# Fitting a minibinder to the head-to-tail stopper

The surface covered on the target, the head-to-tail stopper, spans a helix near its N-terminus, neighbouring strands and their loops. A 68-residue minibinder lies across it, mainly through its second and third helices. All structures and outcomes here, however believable, are computed rather than measured.

Target sequence: MTDIYDRAKATAARMLAPRSKGGKGLELSLLRVTTGEYDPESGTTPVTTAQFDGSGFRENYNQRDIDGSRIKQGDVKILISPLLLDGTDTPQPISQDKIQFDGDTYTVQNVDPWDYAGLAVGFSVQARK

Starting binder: DDEELEEAFDLIEKIKEAITRNERADEEVKKLLKNLLKLFKIFLRQGGSPDFEKYYEEFKELYEEITQ

In silico complex, binder last:
Amino acid sequence: MTDIYDRAKATAARMLAPRSKGGKGLELSLLRVTTGEYDPESGTTPVTTAQFDGSGFRENYNQRDIDGSRIKQGDVKILISPLLLDGTDTPQPISQDKIQFDGDTYTVQNVDPWDYAGLAVGFSVQARK
Amino acid sequence: DDEELEEAFDLIEKIKEAITRNERADEEVKKLLKNLLKLFKIFLRQGGSPDFEKYYEEFKELYEEITQ
């Protein structure tokens, strides 16, 4: 019998899937920049950007909740599927990751993972342009 | 359409309250189901009416599991 956490993950992934795959989400890209070690022979420091293509929803914060300190005007909540478009697990977003969503690029401010018994069921991300 | 959506939201709130008052289920499981109900409300606002019965049945099955 499938575990309740596995079933919840599958349900969340179906709802958050892009519309082309039967969900109501939009495709998004999670971008993570990695800086390597300085190479004295080349005089450069390598920079690699990893891209993870997934899907999710964007939701506005209620005006009542915008306090100008933790949650600023223009901040959005992005609900990110536990699965990437290729069906592999979405890596947990971290602060300063970038999200390309619906033609906009956001910086991750805060991450609230929906992680139950070691299984990520989704991610709620506070994002800022 | 508006009446159906309003009925669905009312039902979701009743399920949420039942989950909150359930003393047998683990608190982590209750939090999981409440987060899924929140996602379901957002899904319905995105025009999920044609898919309502499919996802409602899935939530009902999950809820019944925590009440056992």

Each candidate changes the binder and is compared with the best design so far, initially the starting one.

## Candidate 1

Q: What does Y55E/L62Q do?

A: The predicted effect is negative. Binder Y55 lies against target R14 and M15, whereas E55 only forms a salt bridge with that arginine. Binder Q62 still meets target I4 and R7. Reduced nonpolar coverage may be the cost, though either change could be responsible.

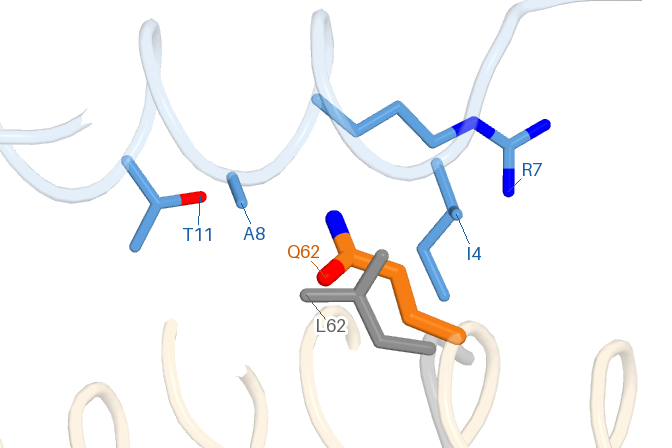
L62Q beside target I4, R7, A8 and T11, with the old side chain gray, the new one orange and target residues blue. Here and below, any dashes link polar atoms that lie close in one sampled model; the discussion ignores those that don't recur across predictions.

## Candidate 2

Q: How does L62M fare?

A: Predicted affinity is far higher, and the change is carried forward. Methionine keeps leucine's contacts with target I4 and R7 and adds target T11, which binder Y55 now also touches. The longer, flexible side chain probably fits better along the target helix.

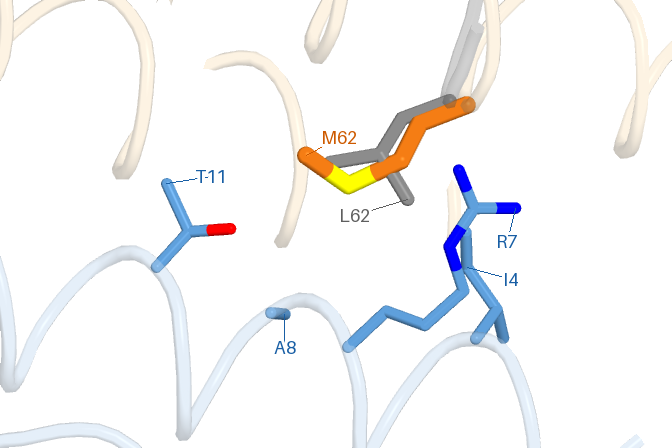
L62M with target I4, R7, A8 and T11.

## Candidate 3

Q: What follows from G47Q/I66T?

A: The pair is predicted to be very damaging. Binder Q47 gains packing against target K24, but T66 nearly loses isoleucine's contact with target I4. Binder L39 and F43 also leave target F57. The loop may need glycine's flexibility, position 66 may need hydrophobic bulk, or both.

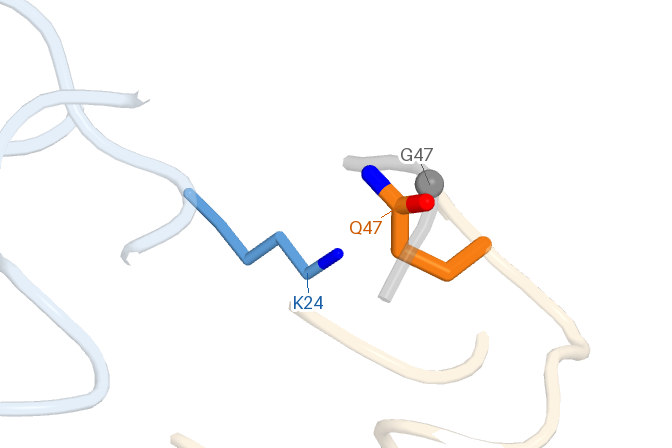
G47Q beside target K24.

## Candidate 4

Q: What happens with I42V?

A: It is predicted to be tolerated, without a gain, and is not kept. On binder helix 2, valine retains target F57 and exchanges target E59 for L79. Either branched hydrophobic residue seems adequate against these strands.

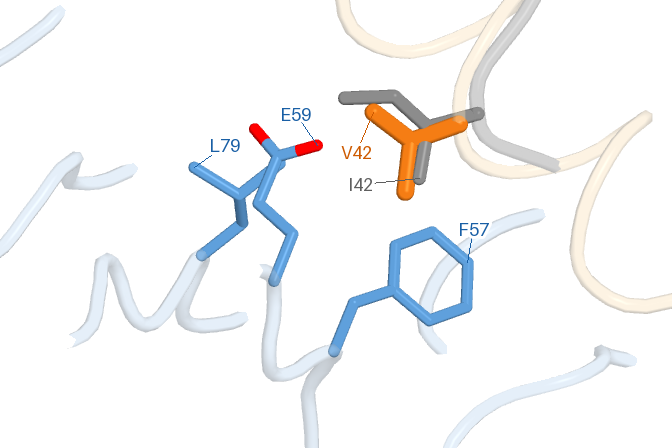
I42V with target F57, E59 and L79.

## Candidate 5

Q: How does L32E/Y55W compare?

A: It is inferior by the score. Binder E32 loses leucine's contacts with target A8, Y116 and V121, while W55 trades target T11 for R14 and G23, and the binder shifts. A charge in a largely nonpolar patch is a plausible cause, but the bulkier tryptophan may contribute.

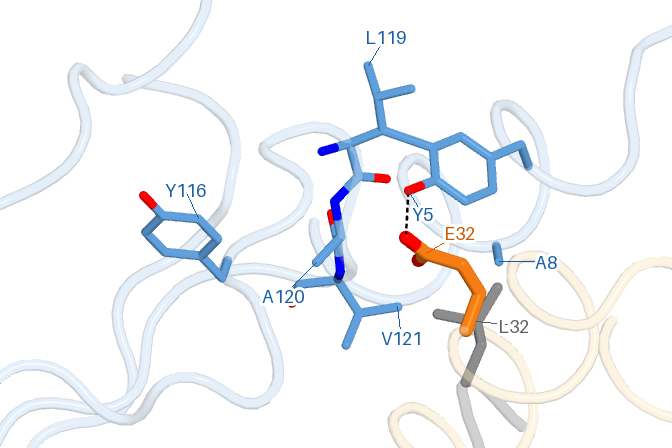
L32E among target Y5, A8, Y116, A120 and V121.

## Candidate 6

Q: What is the effect of L36Y/G47E?

A: The predicted effect is strongly negative. Beforehand, binder L36 rests against target A8 and A12, and G47 grazes target K24. The variant cannot be placed reliably, so its contacts are unknown. Tyrosine might crowd the alanines, or losing glycine might strain the loop.

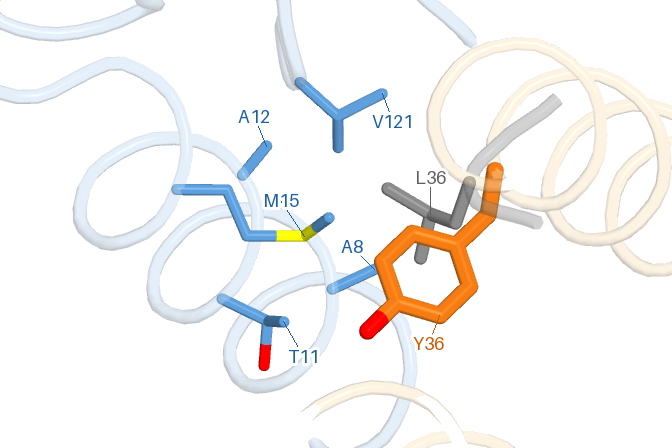
L36Y with target A8, T11, A12 and M15.

## Candidate 7

Q: What does L32I/I42V do?

A: Predicted affinity is about the same, so neither change is kept. Binder I32 holds target Y5, Y116 and V121 while swapping A8 for D115, and binder V42 again reaches target L79. Preserving hydrophobic character apparently suffices.

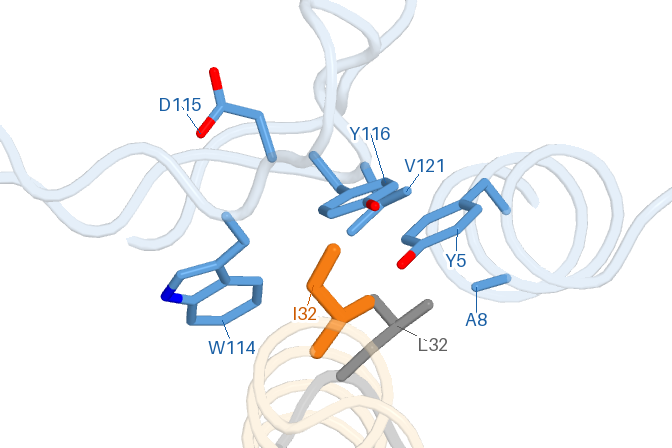
L32I among target Y5, D115, Y116 and V121.

## Candidate 8

Q: How does Q46M/E58F fare?

A: Predicted affinity is far lower. Binder E58 has a hydrogen bond to target T11 and a salt bridge to target R14; phenylalanine replaces these with packing against target R7 and T11. Binder M46 keeps target F57 but loses the backbone hydrogen bond to target R19. These polar losses probably matter, in unknown proportions.

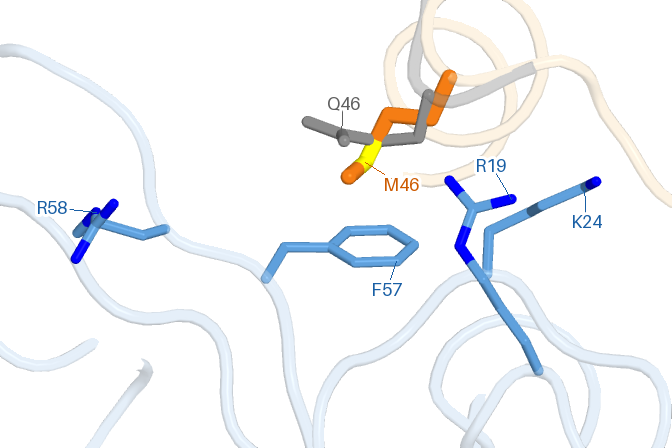
Q46M near target R19, K24 and F57.

## Candidate 9

Q: What follows from L39A/Q46L?

A: The pair is predicted to be advantageous and joins L62M in the best design so far. Binder A39 gives up target A12, M15, L16 and F57, keeping only W114. Binder L46 retains target F57 and the backbone bond to R19, and adds target K24.

Meanwhile, binder L36 reaches target W114, I42 reaches target L79, and M62 reaches target A8. Alanine may let the helix settle differently, or leucine may secure its end; neither is tested alone.

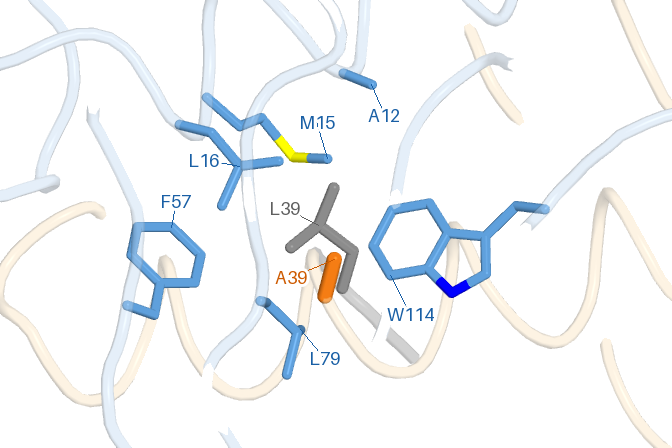
L39A among target A12, M15, L16, F57 and W114.

## Candidate 10

Q: What happens with L32V/I42V?

A: The predicted effect is neutral, and the pair is set aside. Binder V32 keeps target W114 and trades V121 for D115. Binder V42 keeps target F57 but drops E59 and L79. New contacts elsewhere, including binder Y55 with target R14, may compensate.

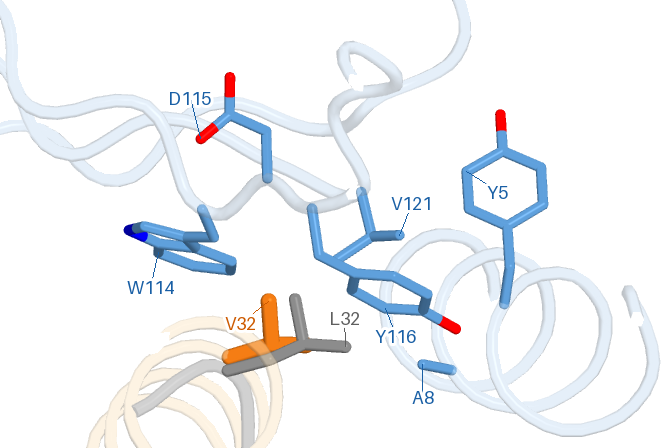
L32V with target W114, D115, Y116 and V121.

## Candidate 11

Q: How does F40L compare?

A: This candidate is inferior by the score. Both side chains touch target M15 from binder helix 2, but binder M62 loses target T11. The larger ring may support the neighbouring helix, although the contacts give no firm explanation.

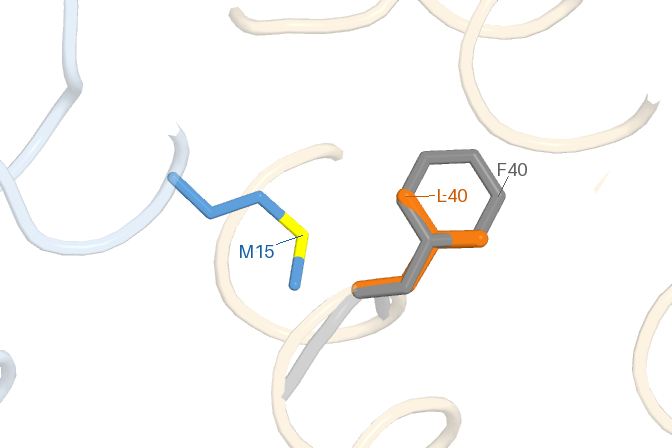
F40L beside target M15.

## Candidate 12

Q: What is the effect of I42V/E65Q?

A: The predicted effect is positive, and both changes are carried forward. Near the end of binder helix 3, Q65 replaces a salt bridge to target R7 with a hydrogen bond. It also bonds to the backbone of target T2 and lies against target I4. Binder V42 keeps target F57 and L79 but loses E59. Since I42V is neutral in earlier candidates, E65Q is the likelier contributor, though it is never tested alone.

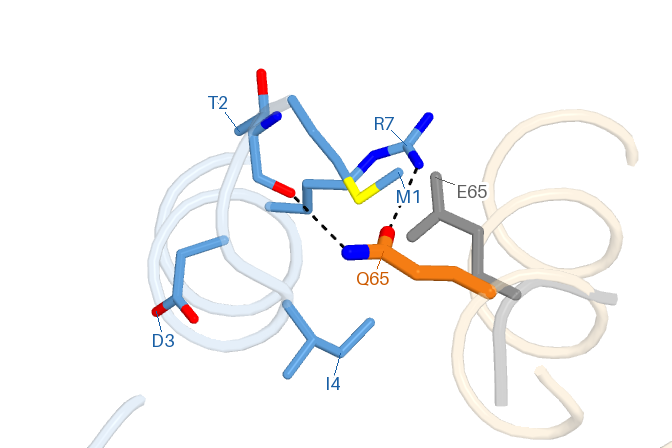
E65Q with target T2, I4 and R7.

## Candidate 13

Q: What does L32V/E53D do?

A: Predicted affinity holds steady, and neither change is retained. Binder V32 keeps target D115 but loses Y116 and V121, while binder E28 picks up that tyrosine, perhaps compensating. Binder position 53 has no lasting target contact either way.

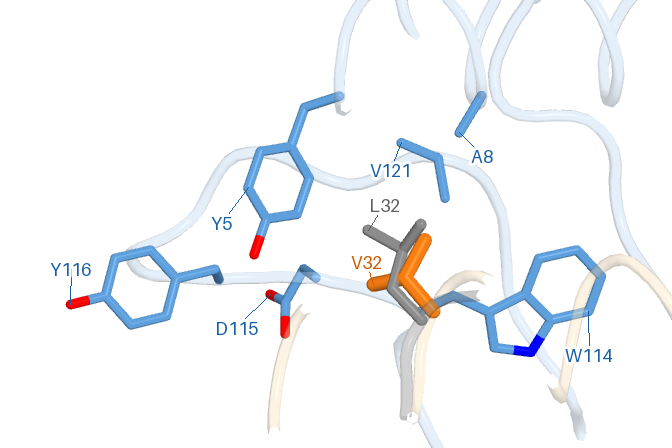
L32V near target D115, Y116 and V121.

## Candidate 14

Q: How does D26Y/F59L fare?

A: It is predicted to be severely damaging. In the best design so far, binder D26 only brushes target Y116 from a loop, while F59 covers target T11 and M15. No dependable placement emerges for the variant. Losing the ring or disturbing the loop could each explain this.

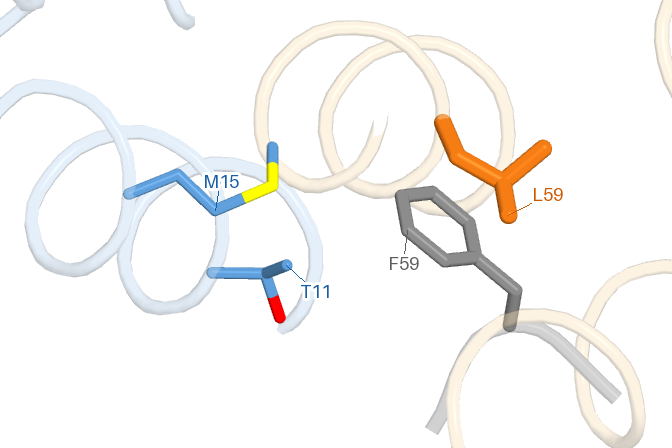
F59L near target T11 and M15, with the variant laid onto the earlier design's pose.

## Candidate 15

Q: What follows from V29G/K31H?

A: The pair is far inferior by the score. Before the change, binder V29 touches target Y116 and K31 forms a salt bridge with target D112; afterwards the binding arrangement is uncertain. Glycine removes a side chain and may loosen helix 2, while mostly uncharged histidine is probably a poor substitute for lysine.

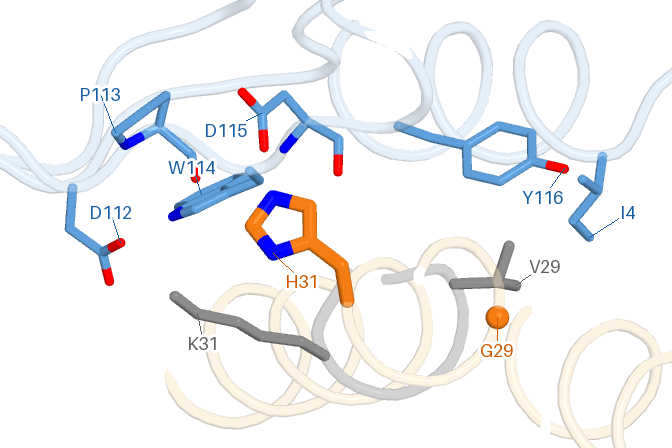
V29G/K31H near target D112, W114 and Y116, with the variant overlaid on the earlier design's pose.

## Candidate 16

Q: What happens with K16I/F43Y?

A: The pair is predicted to be tolerated but is not adopted. Binder Y43 preserves phenylalanine's contacts with target M15, K24 and F57 and adds G23, suggesting room for a hydroxyl. Position 16, on binder helix 1, makes no consistent target contact in either form.

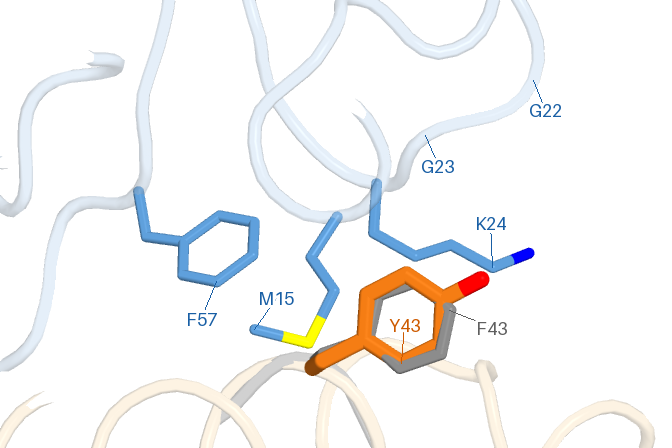
F43Y among target M15, G23, K24 and F57.

## Candidate 17

Q: How does F43Y/E57K compare?

A: It is about level by the score, so the best design so far stands. Binder Y43 again adds target G23. Binder position 57 has no stable target contact before or after, which may be why reversing its charge matters little.

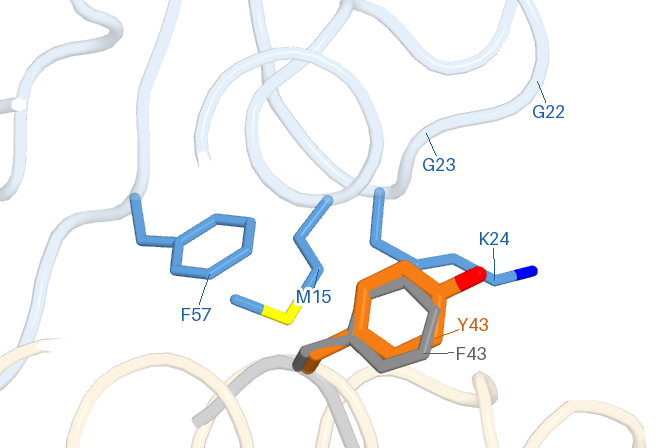
F43Y with target M15, G23, K24 and F57.

## Candidate 18

Q: What is the effect of L32V/F43Y?

A: Predicted affinity is essentially unchanged, and the pair is not kept. Binder V32 exchanges target Y116 for Y5 and W114, while binder Y43 adds target G23. Binder E28 and V29 also switch partners, suggesting that this end of helix 2 has several comparable fits.

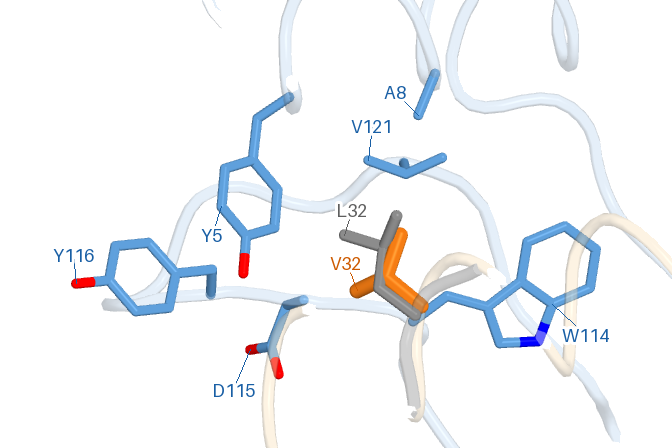
L32V among target Y5, W114, D115, Y116 and V121.

## The resulting design

Candidate 12 is the overall best, carrying L39A/I42V/Q46L/M62's parent change L62M/E65Q. Its predicted affinity is far higher than that of the starting binder, and its interface is modelled with confidence.

Final binder: DDEELEEAFDLIEKIKEAITRNERADEEVKKLLKNLLKAFKVFLRLGGSPDFEKYYEEFKEMYEQITQ

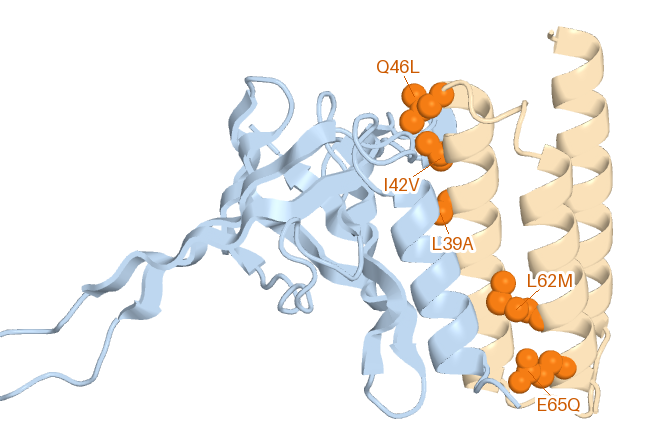
The whole final complex, with the target pale blue, the binder pale orange and side chains that differ from the start as orange spheres.

## What this target wants

Along the target's N-terminal helix, the predictions favor nonpolar packing bordered by polar bonds. The clearest preference is methionine at binder position 62, against target I4, R7, A8 and T11. Binder F40, Y55 and F59 surround target M15, with phenylalanine preferred to leucine at 40. Binder E58 pairs with target R14, and Q65 bonds to target T2 and R7.

Across the strands, they favor hydrophobic side chains on binder helix 2: leucine, isoleucine or valine at 32, isoleucine or valine at 42, and phenylalanine or tyrosine at 43. Binder A39 at target W114 and L46 at target K24 and F57 are favored as a pair.

The warnings mostly come from paired changes, so individual blame is uncertain. On the binder, the predictions discourage a charge at 32 or 55, a bulky ring at 36, replacing loop residue G47, removing the salt bridges of K31 or E58, and shrinking V29, F59 or I66.